The starting design is a nanobody that lies against a helical face of a RelE/ParE family toxin, from a type II toxin-antitoxin system of Myxococcota. All structures and binding outcomes here come from computer prediction, and none has been measured in the lab.

The target sequence: MKKPLRVDAEAEDEIARAIDRYEHEREGLGAEFWDELKTAMRTLEAPGPECGPVIGLPRELGVRRKLLIRFPYAIVFVEGDTFVRVISVMHGHRRPAYWNRRL

The starting nanobody: EVQLVESGGGLVQAGGSLRLSCAASGSISGALLMGWYRQAPGKQRVVVASIRKNGVTNYSNSVKGRFTISRDNAKNTVYLQMNSLKPEDTAVYYCWLRFANLSSYWGQGTQVTVSS

Residues are numbered sequentially along each chain, without an antibody numbering scheme. In the binder's CDR1, Leu32 rests on the target's Ala16 and Leu33 on its Ile19. CDR2 handles the polar contacts: Ser50 hydrogen bonds to the target's Asp20, which Asn58 also touches, Lys53 pairs with its Glu12, and Arg52 and Asn54 both engage its Asp13. In CDR3, Arg98 leans on the target's Trp34 and Leu102 on its Lys38, while framework Val47 meets its Glu23.

Every mutation below is in the binder. Each mutant is compared with the parent sequence, meaning the best design up to that point.

Leu33Trp with Leu102Trp seems to hurt predicted binding badly. The original leucines sit against the target's Ile19 and Lys38, whereas the mutant has no reliable placement. Tryptophan is much bulkier, so crowding at either site is a plausible cause.

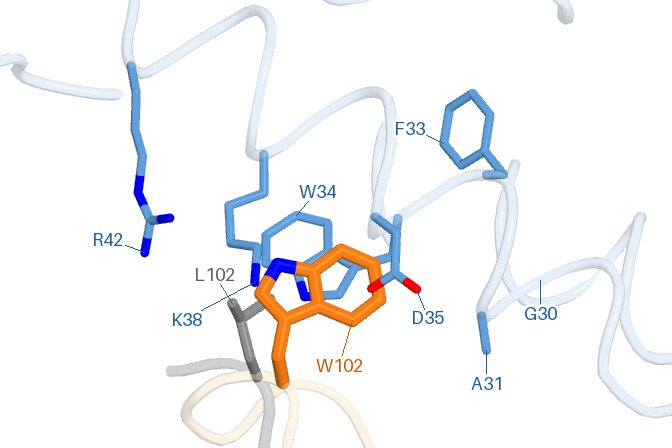
Leu102Trp, overlaid on the parent pose near the target's Trp34, Asp35 and Lys38, with the old side chain gray, the new one orange and target residues blue. These views use one predicted model apiece and draw its polar contacts as dashes; the description keeps to bonds found in a majority of the models.

For Leu32Ile with Arg52Phe, predicted affinity is reduced, and the pose becomes uncertain. The first mutation only reshapes a hydrophobic side chain beside the target's Ala16. The second removes the charge that forms a salt bridge with the target's Asp13, making it the likelier culprit.

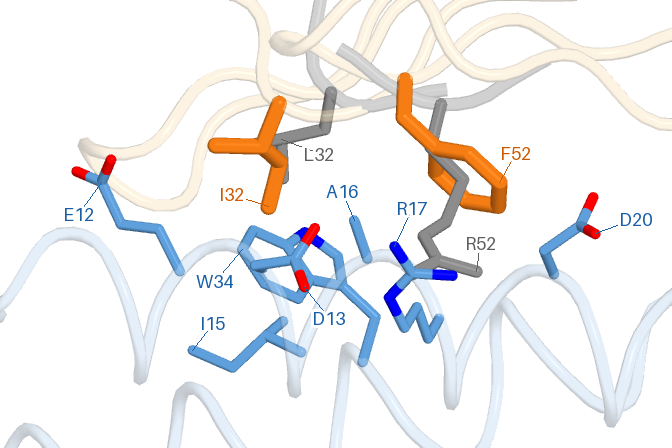
Leu32Ile and Arg52Phe among the target's Asp13, Ala16, Arg17 and Trp34.

The Arg52Asp and Tyr59Gly mutations, both in CDR2, sharply weaken modelled binding. No convincing complex emerges. Aspartate would put a negative charge beside the target's Asp13, turning attraction into repulsion. Tyr59 has no steady target contact, though glycine there could loosen the binder's own structure.

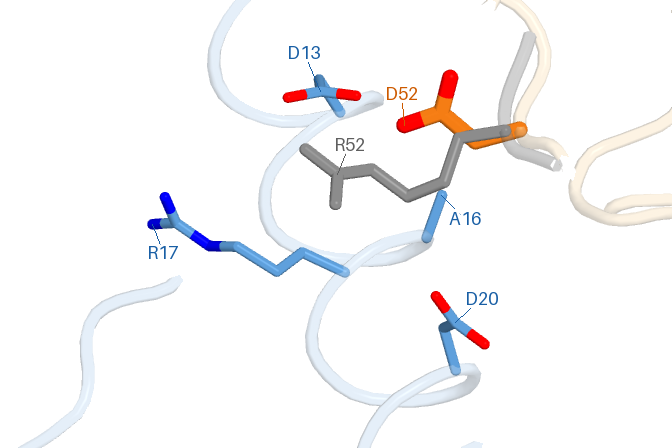
Arg52Asp, overlaid on the parent pose by the target's Asp13, Ala16 and Arg17.

Following Leu33Gln and Ser50Gln, the target is expected to be bound less well than by the parent sequence. The mutant finds no dependable pose. Glutamine is a polar substitute for a leucine that covers the target's Ile19, and it may be too long to reproduce the serine's hydrogen bond to Asp20.

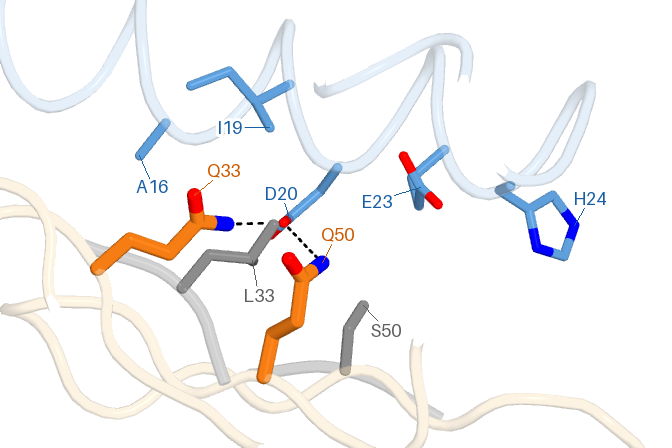
Leu33Gln and Ser50Gln facing the target's Ile19, Asp20 and His24.

Leu32Ile with Leu102Phe appears to help binding in the prediction. Where Leu32 touches just the target's Ala16, isoleucine also reaches Glu12 and Trp34. Phe102 keeps the contact with the target's Lys38 and spreads onto Trp34, Leu37 and Met41, a largely hydrophobic patch that should suit a flat ring. The binder's Asn58 also gains a hydrogen bond to the target's His24. The credit can't be divided, and both mutations enter the parent sequence.

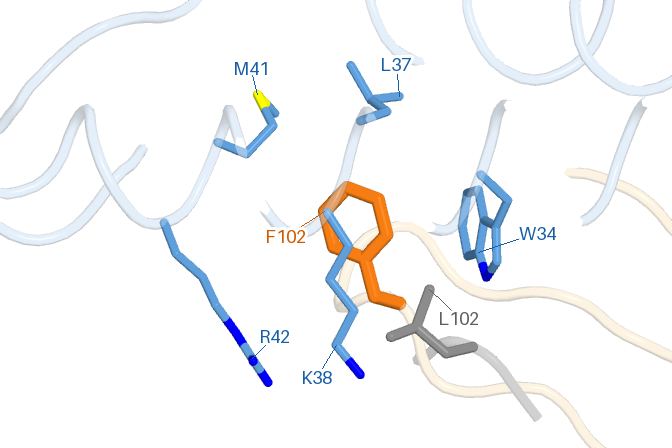
Leu102Phe beside the target's Trp34, Leu37, Lys38 and Met41.

With Arg52Ile and Asn54Ser, computed affinity drops. Ser54 preserves the hydrogen bond to the target's Asp13, and Ile52 still lies on Ala16 and Arg17, but the salt bridge is gone. Elsewhere, the binder's Tyr37 gains a hydrogen bond to the target's Glu23, while Asn58 loses its bond to His24. Packing at position 52 apparently doesn't make up for charge.

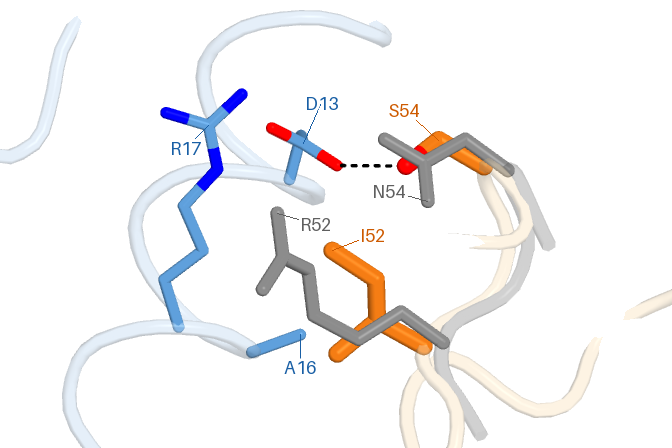
Arg52Ile and Asn54Ser next to the target's Asp13, Ala16 and Arg17.

The combination of Asn58Arg and Arg98Tyr strengthens predicted binding. Arg58 gives up the asparagine's hydrogen bonds to the target's Asp20 and His24 and instead stretches along Asp20, Arg21 and His24, while the binder's Ser50 picks up a bond to His24. Tyr98 touches the same target residues as the arginine it replaces, Ile19 and Trp34, but an aromatic ring may match those nonpolar neighbors better. Either mutation could be responsible, and both are carried forward.

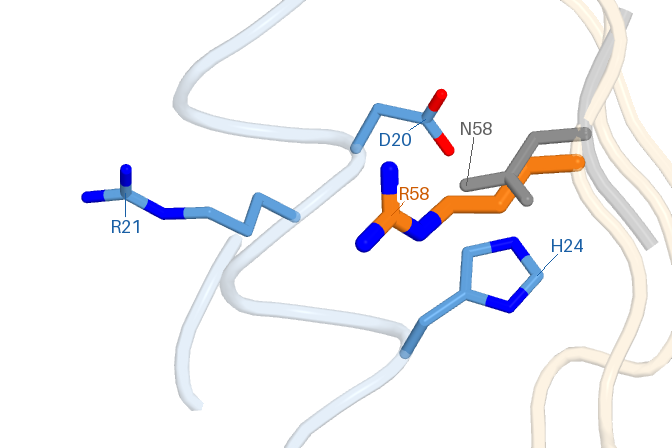
Asn58Arg alongside the target's Asp20, Arg21 and His24.

Ile32Trp with Tyr59Phe looks very damaging to modelled binding. The mutant cannot be placed with confidence. Ile32 fits among the target's Glu12, Ala16 and Trp34, where there may be no room for a double ring. Tyr59 only grazes the target's His24, so losing its hydroxyl seems the smaller disturbance.

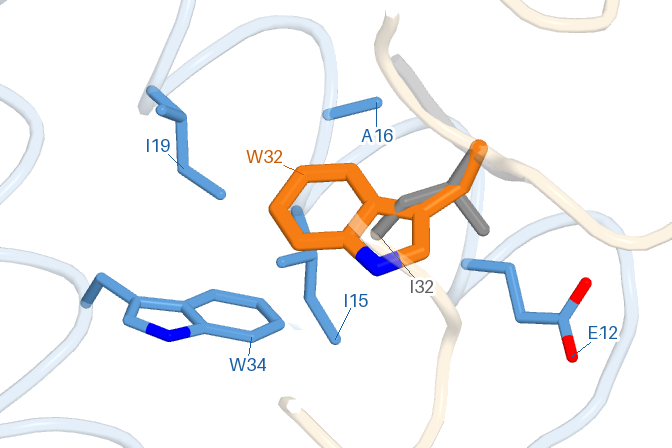
Ile32Trp, overlaid on the parent pose amid the target's Glu12, Ile15, Ala16 and Trp34.

Predicted affinity is lower for Arg52Leu with Asn54Leu. Leu52 stays against the target's Ala16 and Arg17, and Leu54 touches Asp13, but neither can offer that carboxylate a salt bridge or a side-chain hydrogen bond. Arg58 also slips off the target's Asp20. Covering an acid with hydrocarbon while removing its polar partners is probably costly.

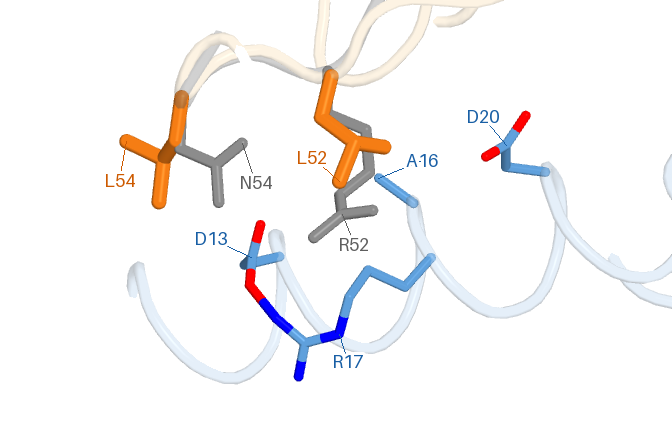
Arg52Leu and Asn54Leu near the target's Asp13, Ala16, Arg17 and Asp20.

The Arg52Trp and Phe99Tyr mutations cut expected binding steeply, leaving no trustworthy pose. Phe99, in CDR3, merely brushes the target's Trp34 and gains only a hydroxyl. Suspicion falls mainly on position 52, where a rigid, uncharged ring replaces the flexible partner of the target's Asp13.

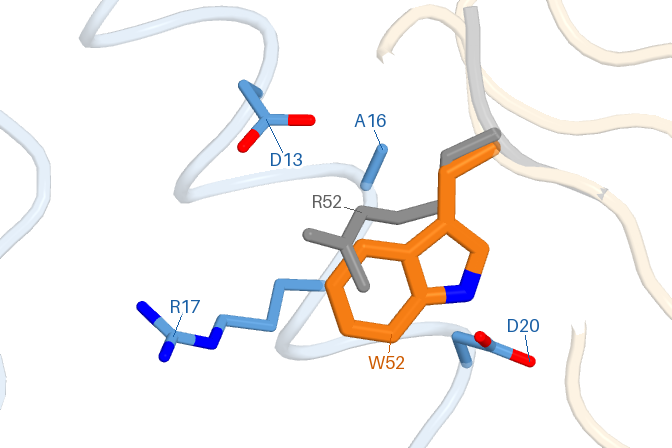
Arg52Trp, overlaid on the parent pose near the target's Asp13, Arg17 and Asp20.

After Leu33Asn and Tyr98Ser, the target is predicted to be held far more weakly than by the parent sequence. Leu33 normally lies on the target's Ile19 and Asp20, and Tyr98 on Ile19 and Trp34. Small polar replacements would strip cover from Ile19 at both positions, which may explain why the mutant has no settled pose.

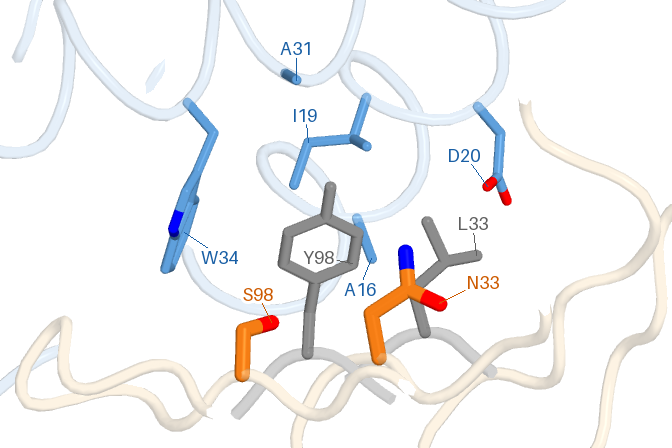
Leu33Asn and Tyr98Ser by the target's Ile19, Asp20 and Trp34.

Ser50Pro with Arg58Ile seems highly harmful to computed binding, and the placement becomes unreliable. Proline cannot make the serine's hydrogen bonds to the target's Asp20 and His24, and may distort the backbone. Isoleucine lacks the reach and charge of the arginine that lies along the same polar stretch.

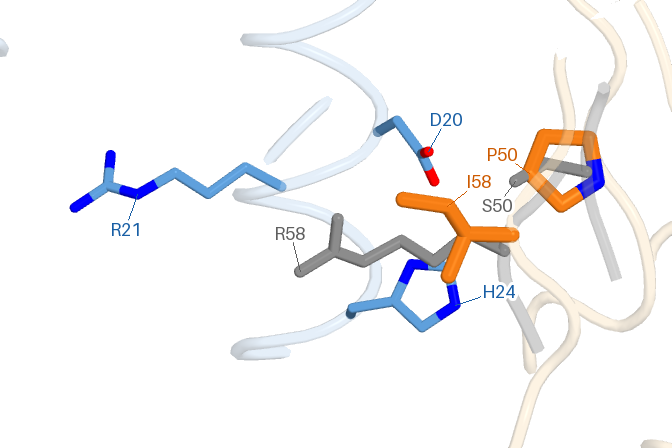
Ser50Pro and Arg58Ile opposite the target's Asp20, Arg21 and His24.

For Arg52Ala with Arg58Asn, modelled affinity falls a long way. No clear pose survives. Asparagine at 58 supports a complex in earlier designs, so this reversion is unlikely to be the whole story. Alanine at 52 would forfeit both the salt bridge to the target's Asp13 and much of the packing on Ala16 and Arg17.

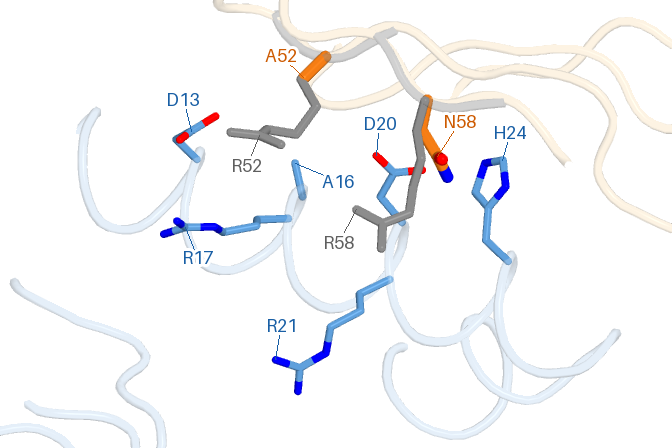
Arg52Ala and Arg58Asn, overlaid on the parent pose along the target's Asp13, Arg17, Asp20 and His24.

The CDR1 mutations Ala31Val and Met34Ala improve predicted binding. Neither binder position touches the target steadily, before or after, so their contacts don't explain the gain. Nearby Ile32 does newly reach the target's Ile15, which may reflect a small adjustment of the loop. Both mutations join the parent sequence.

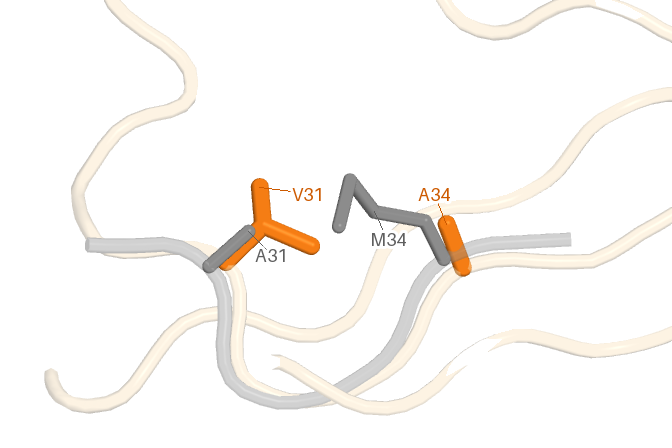
Ala31Val and Met34Ala in the binder, with no target residue near enough to draw.

Following Leu33Lys and Arg52Asn, the target is expected to be bound much less well than by the parent sequence. The complex is left undefined. Lysine might in principle pair with the target's Asp20, but it also brings a charge next to hydrophobic Ile19. Asparagine, though polar, is short and neutral, and cannot restore the salt bridge to Asp13.

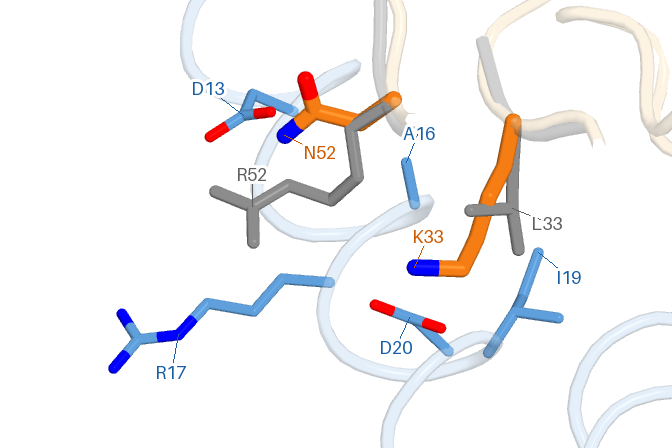
Leu33Lys and Arg52Asn, overlaid on the parent pose near the target's Asp13, Ile19 and Asp20.

Phe102Tyr with Ser104Gln seems to make little difference to predicted binding. Tyr102 keeps the ring against the target's Trp34, Lys38 and Met41, losing Leu37 but adding a backbone hydrogen bond with Trp34. Position 104 stays at the fringe of the interface. The binder's Tyr98 gains a hydrogen bond to the target's Glu23, while Ile32 loses Ile15. These exchanges may roughly cancel, and the parent sequence is kept.

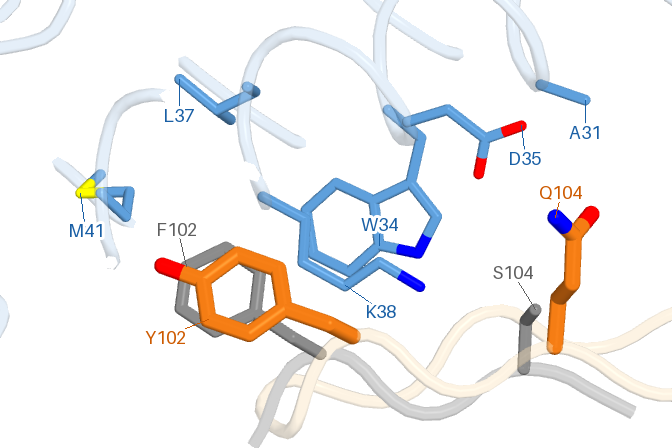
Phe102Tyr and Ser104Gln around the target's Ala31, Trp34, Lys38 and Met41.

With Phe102Leu and Ser103Asn, computed affinity declines. Leucine holds on to the target's Trp34 and Lys38 but no longer reaches Leu37 or Met41, and the binder's Ile32 loses touch with Trp34. Position 103 only skims Trp34 in either form, so the missing ring is the more likely cause.

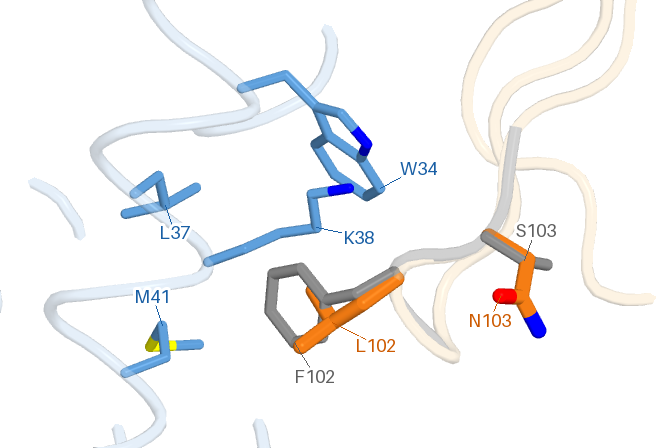
Phe102Leu and Ser103Asn beside the target's Trp34, Leu37, Lys38 and Met41.

The best design overall therefore carries Ala31Val, Leu32Ile, Met34Ala, Asn58Arg, Arg98Tyr and Leu102Phe. It is predicted to bind far better than the starting nanobody, with a confidently modelled interface.

Its sequence: EVQLVESGGGLVQAGGSLRLSCAASGSISGVILAGWYRQAPGKQRVVVASIRKNGVTRYSNSVKGRFTISRDNAKNTVYLQMNSLKPEDTAVYYCWLYFANFSSYWGQGTQVTVSS

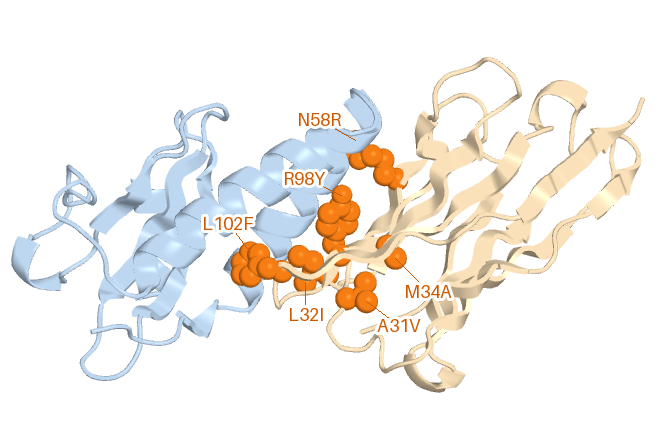
The final complex, with the target pale blue, the binder pale orange and side chains that differ from the start as orange spheres.

So what does this target want? Because the mutations come in pairs, preferences at single positions are inferences. On the hydrophobic side, the predictions favor medium-sized aliphatic residues in CDR1: Ile32 against the target's Glu12, Ile15, Ala16 and Trp34, and Leu33 over its Ile19. In CDR3 they favor single aromatic rings, with Tyr98 spanning the target's Ile19 and Trp34, and Phe102 covering its Trp34, Leu37, Lys38 and Met41. Tyrosine appears to serve about as well at 102.

On the polar side, they favor positive charges and hydrogen bond partners facing the target's acids. Arg52 and Asn54 hold the target's Asp13, and every mutant lacking Arg52 is predicted to bind worse, even though that arginine sits close to the target's like-charged Arg17. Small Ser50 bonds to the target's Asp20 and His24. In the final model, Arg58 also forms a salt bridge to Asp20, despite the target's nearby Arg21. Framework Arg45 and Val47 rest on the target's Glu27 and His24, and the binder's Val31 and Ala34 are favored as a pair, probably for indirect reasons.

The predictions argue against tryptophan at binder positions 32, 33, 52 and 102, against polar or charged residues at 33, and against shrinking the rings at 98 and 102. They also discourage glutamine or proline at 50 and, most consistently, anything that takes away the arginine facing the target's Asp13.